# Editing a nanobody against ammonia monooxygenase

Target, bacterial ammonia monooxygenase: MSKLLRIENNDGDTVGYMYFCPGCKSHHAPYIRPYKSPNGASWDFNGNEVKPTFSPSILTRVERSDGKLMVCHSFVTDGNIQYLDDCTHKLAGQTVPIPESD

Starting nanobody, numbered sequentially: DVQLVESGGGLVQPGGSLRLSCVASGFTISSNAMGWVRQAPGKGLEWVSEISRDGNTKYADSVKGRFAISRDNAKNTLYLQMNRLKPEDTAVYYCARGESVPEGIEYAGQGTQVTVSS

Predicted structure:
């Protein structure tokens, strides 16, 4: 069981990780240095897949059909998701563990 | 609320077919690159297919000729038609929002299980 799913390139390098976000009911995929997401974002990773820490915060913004923004903004520290108050979902301001997957 | 919800997975015999659906809510799929990734038991994520904003499609070599990605913009739904399924296709399949192959995933749904077994 693990909190993270590895994202690998064709050379077998881990370029990022995917984790389930209970607030969004979807996965987020922070990319780790020196690799970058399509938007140019990259994170430092503590190397601990059991108790992951990513730096800096993870921000996901999706423009809704009505023109408003969905925001999920969190720190992932020691395997927990610390949601900031600017999240637009029900878990804003709370801290929850990253769920483990089989 | 922004969501991607996969469905259509299940148990199928080798040689069979399944059609996966991914309903997007809260944003417009035609304004985004969309795709499918999968995770077989004990493996990392494998990119499967993508469709660009312009409608251009790409496939991993392992599924080329067997799988077809499409979208229905009126229903805001992404599809993956999977034909001639093999045991190696057994995986959790995730609908993903992003620009390309695994390096481009920004947001993915909760997944749907596909099991190909005799």

All structures and binding outcomes here are computed predictions, and none has been checked by experiment.

## Y107V

What's the likely effect of Y107V, in the nanobody's CDR3 loop?

Result: A predicted loss in binding. Y107 hydrogen-bonds to target S26 and rests against S26, H28, T60 and M70. The mutant has no reliable pose, but valine lacks both the ring and the hydroxyl, so it probably cannot do either job.

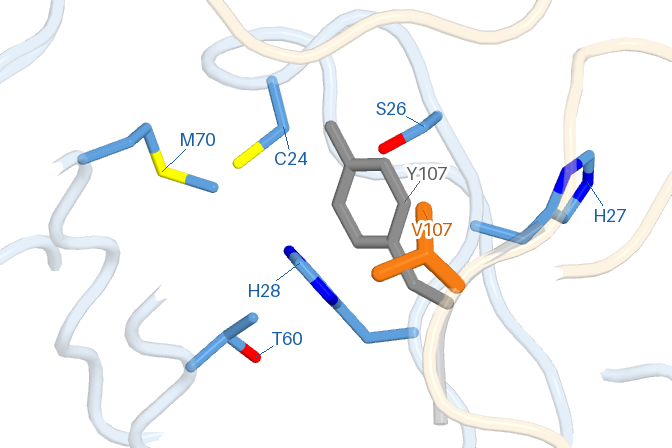
Y107V near target S26, H28, T60 and M70, with the old side chain gray, the new one orange and target residues blue. Here and below, any dashes link polar atoms that lie close in one sampled model; the discussion ignores those that don't recur across predictions.

## P102M + E106A

Does binding rise after P102M + E106A?

Result: No, predicted binding falls. In the starting CDR3, the P102 backbone hydrogen-bonds to target Y31, and E106 lies against target P38. The mutant's placement is uncertain, and this pair alone cannot tell us which edit hurts.

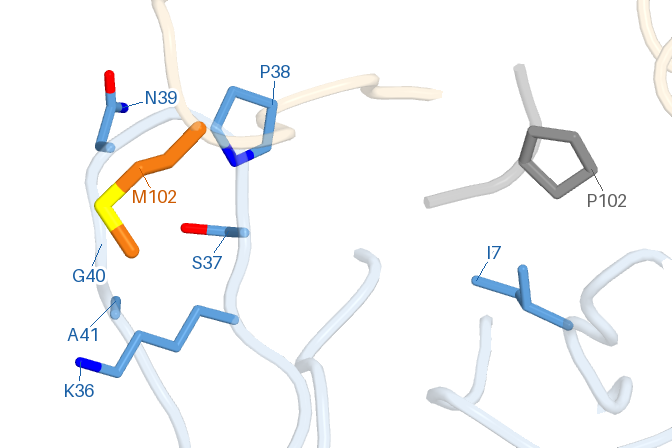
P102M, laid onto the earlier pose, with target I7 and K36 through A41.

## G104S + E106M

Does G104S + E106M leave binding unchanged?

Result: Yes, predicted binding is about the same, so the starting design stays. The G104 backbone bonds to target Y31, while E106 meets target P38. Serine is small and methionine keeps a long side chain, which may explain the tolerance, although the new contacts are unresolved.

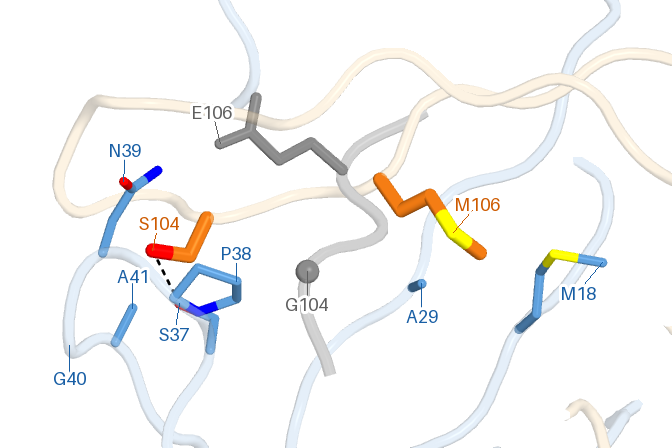
G104S + E106M with target M18, A29 and P38.

## E106V

Does E106V weaken binding?

Result: Yes, it is predicted to. Short, branched valine may not reach target P38 as glutamate does, though there is no dependable pose to confirm this.

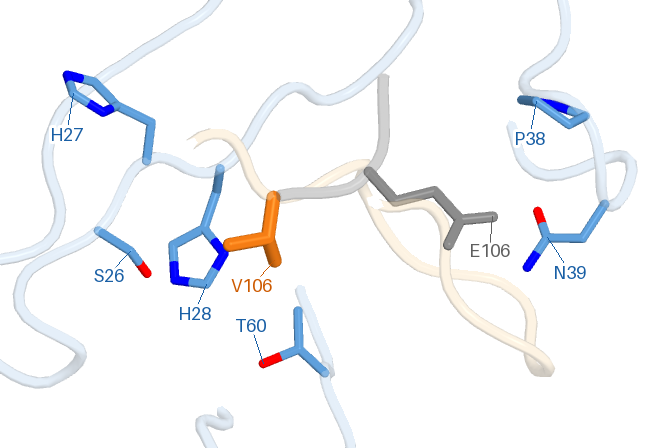
E106V with target H28, P38 and N39.

## E103H + Y107H

How does E103H + Y107H affect affinity for the target?

Result: Predicted affinity decreases. E103 touches target V15 and bonds through its backbone to target Y31, while Y107 covers the target patch around H28. The mutant cannot be placed reliably. Histidine may be too small a substitute for tyrosine, but either edit could be responsible.

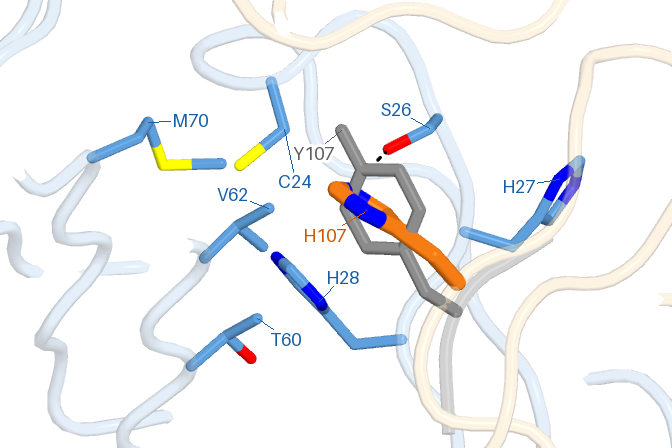
Y107H with target S26, H28, T60 and M70.

## G104R

What's the likely effect of G104R?

Result: A loss in predicted binding. Having no side chain may help G104 bring its backbone up to target Y31. Arginine could crowd that approach, although its own position remains unclear.

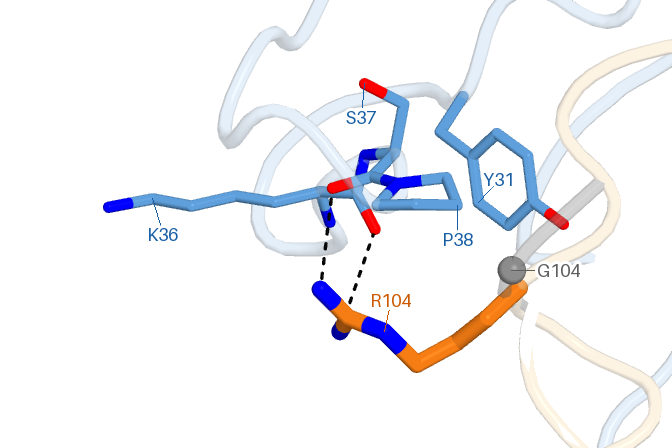
G104R with target Y31, K36, S37 and P38.

## E106A

Does binding rise after E106A alone?

Result: No, it is predicted to fall, so this edit is costly even without P102M. No clear pose emerges, but alanine, like valine, may be too short to replace glutamate against target P38.

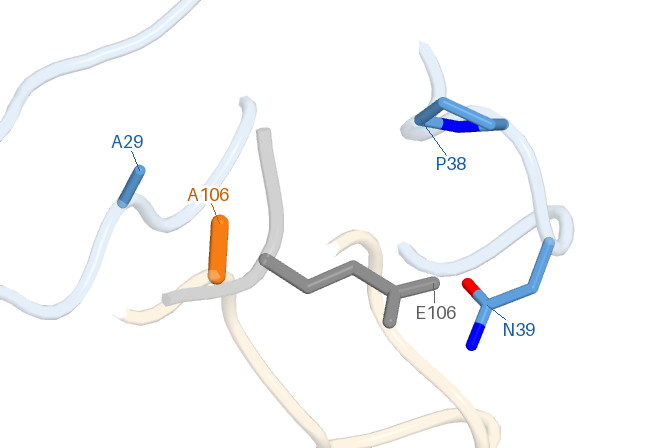
E106A with target A29, P38 and N39.

## T28V

Does T28V, in CDR1, leave binding unchanged?

Result: No, predicted binding goes down. The edit trades a hydroxyl for a methyl group. T28 has no consistent target contact and the mutant has no settled pose, so contacts do not explain the loss.

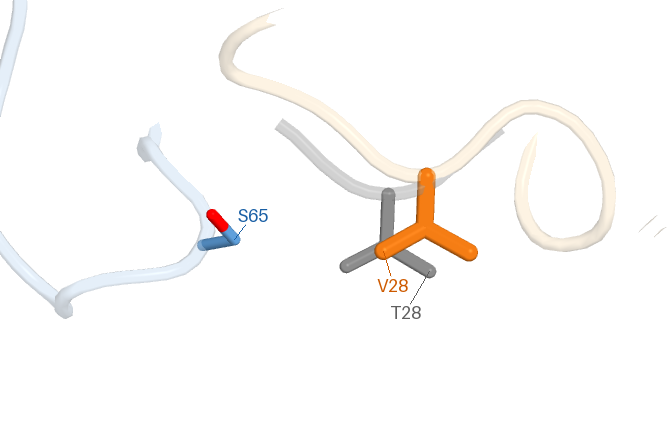
T28V with target S65.

## G26I + E106R

Does G26I + E106R weaken binding?

Result: Yes, modelled binding weakens. Binder G26 and target S65 share a hydrogen bond between their backbones, which bulky isoleucine might strain. Arginine meanwhile reverses the charge beside target P38. The new contacts are uncertain, and the two effects cannot be separated.

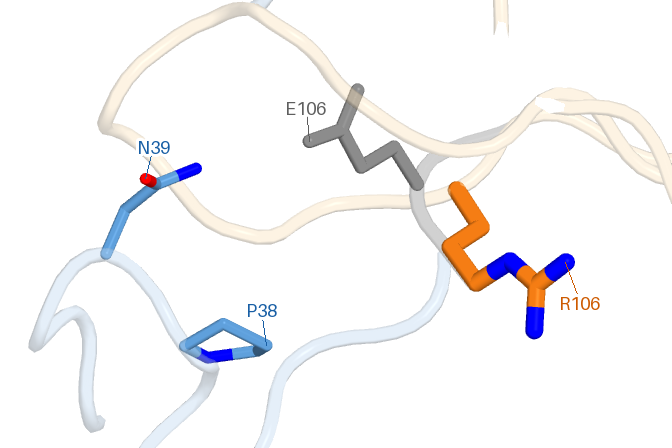
E106R with target P38 and N39.

## P102V + E103R

What does P102V + E103R do to affinity?

Result: It has no discernible effect on predicted affinity, and the starting design remains the best design so far. Both original residues bond to target Y31 through the backbone, which may leave some freedom in their side chains. The mutant's pose is too uncertain to show whether those bonds survive.

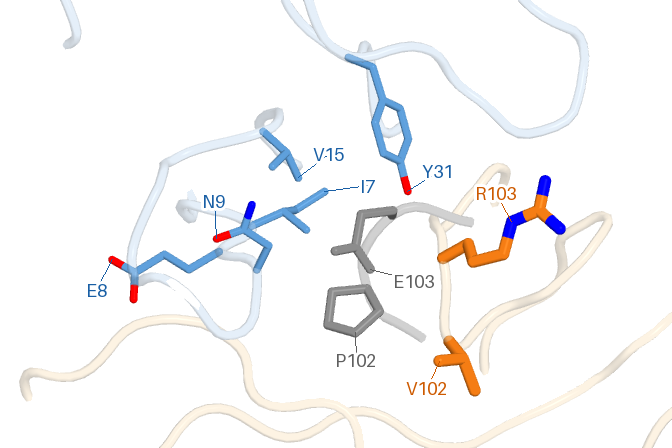
P102V + E103R, laid onto the earlier pose, with target I7, V15 and Y31.

## P102Y + E103Y

What's the likely effect of P102Y + E103Y?

Result: A predicted gain in binding, and both edits are carried forward. Y102 grazes target N10, and Y103 lies against target P38, whereas E103 touched target V15. The backbone bonds from binder positions 102, 103 and 104 to target Y31 are all lost. Aromatic rings often sit well against proline, which may compensate, but neither tyrosine can take the credit alone.

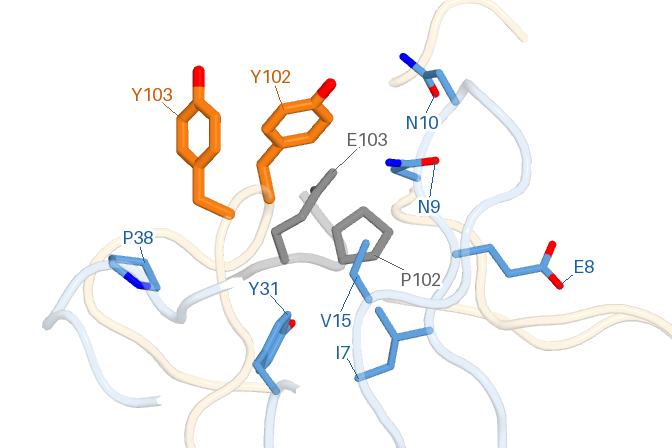
P102Y + E103Y with target N10, V15, Y31 and P38.

## G104L

With both tyrosines in place, does binding rise after G104L?

Result: No, computed binding falls. G104 now only brushes target Y31 and P38, yet leucine leaves the mutant without a trustworthy pose. As with arginine, the loop may have no room for a large side chain here.

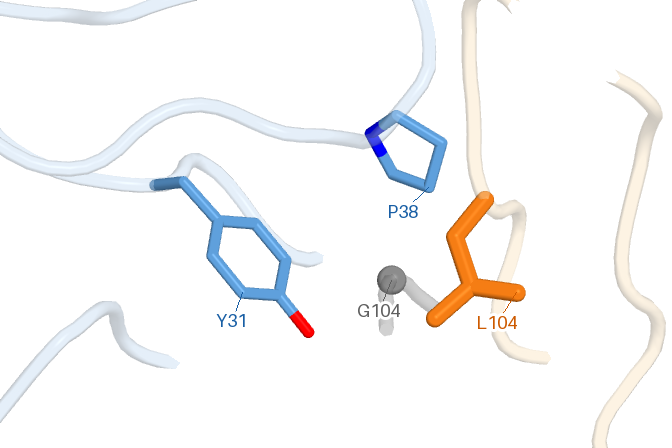
G104L, laid onto the earlier pose, with target Y31 and P38.

## Y103W

Does Y103W leave binding unchanged?

Result: No, it is expected to go down. Y103 rests on target P38, while the tryptophan cannot be located with confidence. Being aromatic is apparently not enough, and the larger ring system may fit less well.

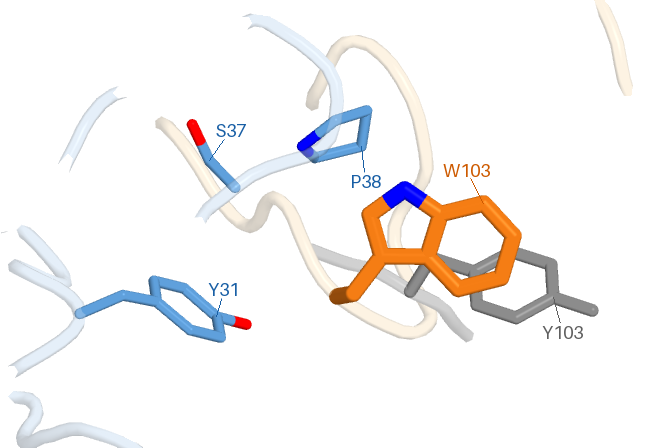
Y103W with target Y31, S37 and P38.

## S30T

Does S30T, in CDR1, weaken binding?

Result: No, it strengthens predicted binding, and this mutant becomes the best design so far. Threonine adds a methyl group, but neither residue keeps a contact with the target, so direct contacts do not explain the gain. Elsewhere in this model, Y102 hydrogen-bonds to target N10, and Y103 only skims target Y31 and P38.

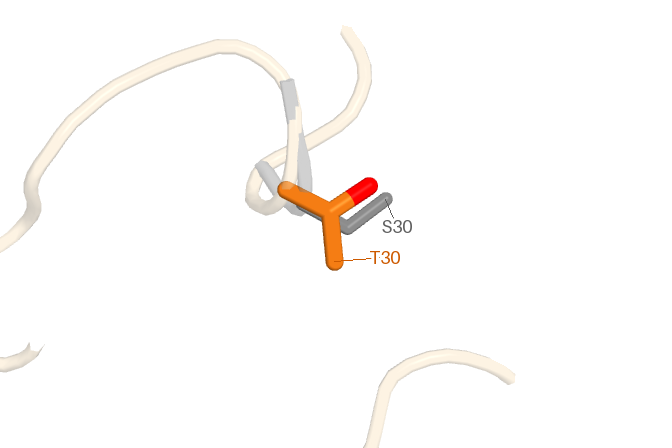
S30T, with no target residue close enough to be drawn.

## Y103I

How does Y103I affect affinity?

Result: Predicted affinity decreases. Isoleucine sits against target P38, where tyrosine made only light contact with target Y31 and P38. The contacts do not account for the loss, a reminder that closer packing at one residue need not improve the whole interface.

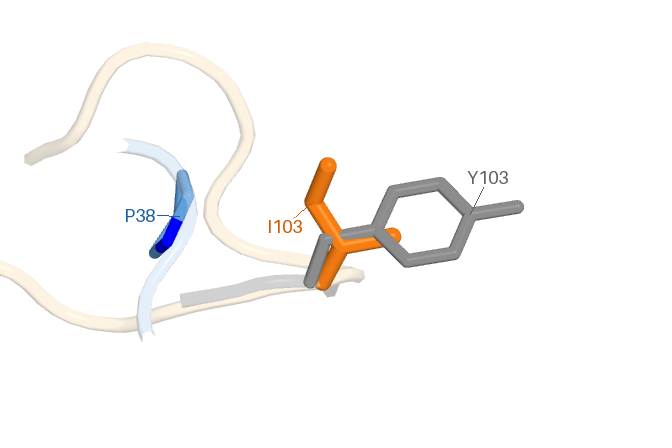
Y103I with target P38.

## G104L with T30 in place

What's the likely effect of G104L now that the binder carries T30?

Result: A large loss in predicted binding. Glycine still lightly touches target Y31 and P38, and the leucine mutant again lacks a reliable pose. Losses in both settings support the inference that this position needs to stay small.

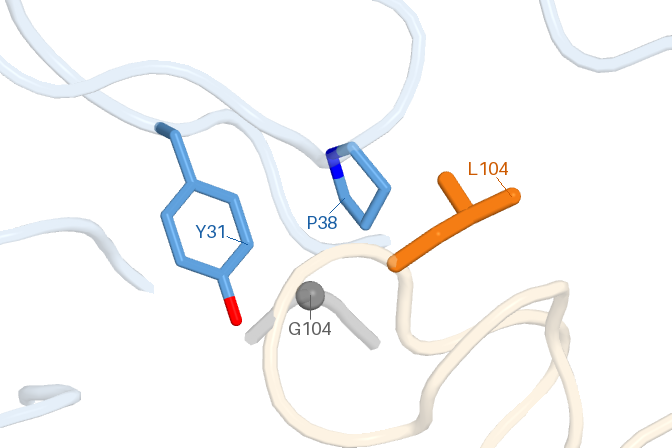
G104L, overlaid on the preceding design's pose, with target Y31 and P38.

## Y102P + Y103R

Does binding rise after Y102P + Y103R?

Result: No, predicted binding falls sharply. Returning to proline removes the hydrogen bond from Y102 to target N10 and supplies no lasting contact in its place. The backbones of R103 and G104 regain bonds to target Y31, but these apparently cannot make up for replacing both tyrosines.

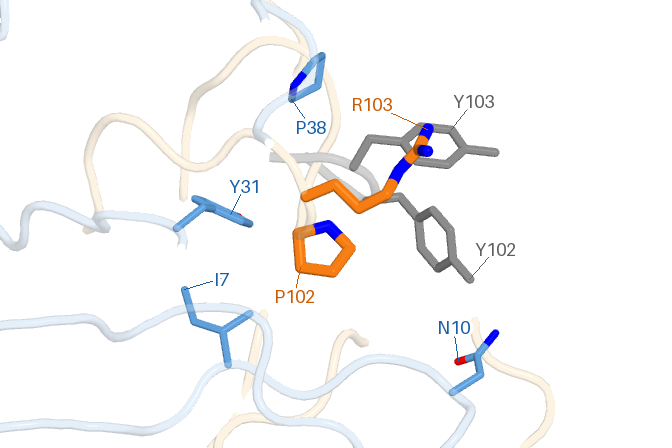
Y102P + Y103R with target I7, N10, Y31 and P38.

## Y102R

Does Y102R leave binding unchanged?

Result: No, predicted binding goes up greatly, and the edit is kept. Tyrosine hydrogen-bonds to target N10, whereas arginine merely grazes it, so contacts do not explain the gain. The positive charge might suit target E8 and D11, close to N10 in sequence, but no salt bridge is seen.

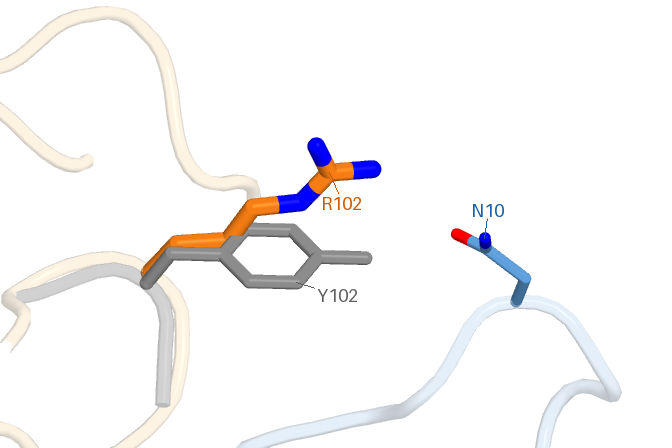
Y102R with target N10.

## S30T + P102R + E103Y

The best design overall carries these edits relative to the start: DVQLVESGGGLVQPGGSLRLSCVASGFTITSNAMGWVRQAPGKGLEWVSEISRDGNTKYADSVKGRFAISRDNAKNTLYLQMNRLKPEDTAVYYCARGESVRYGIEYAGQGTQVTVSS

Its predicted binding is far better than the starting design's, and its interface is modelled with confidence.

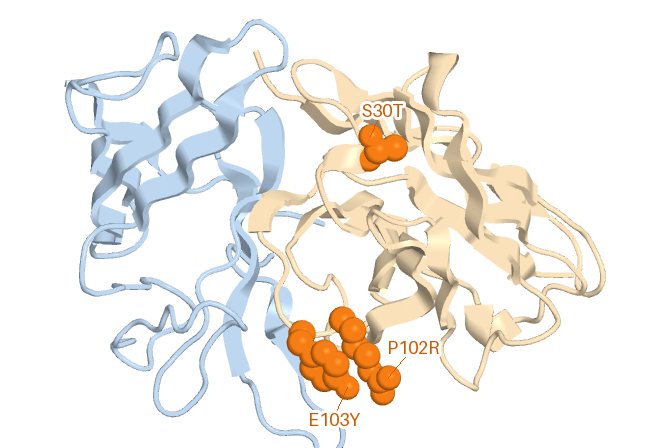
The final complex, with the target pale blue, the binder pale orange and the side chains of S30T + P102R + E103Y as orange spheres.

So what does this target want from a binder? The predictions favor keeping the end of CDR3 and the residues just after it. Y107 offers a ring to target C24, H28, T60 and M70 and hydrogen-bonds to target S26. Hydrophobic I105 meets target M18 and A29, and its backbone bonds to target Y31. Small A108 and G109 make backbone bonds to target H27, while Q110 lies against target F20.

Elsewhere, binder Q39, L45 and Y94 gather around target L5, with the leucine and tyrosine also covering target M18. Binder V2 and R97 meet target V62, and the backbones of G26 and L45 bond to target S65 and R6, respectively. Most of these positions are never edited, so their support comes from the modelled contacts alone.

Among the edited positions, the predictions favor arginine at 102, tyrosine at 103, a small residue at 104 and a long side chain such as glutamate at 106. They also favor threonine at 28 and 30, for reasons the contacts do not reveal. They argue against bulk at 104, alanine or valine at 106, valine at 107, and tryptophan or isoleucine at 103.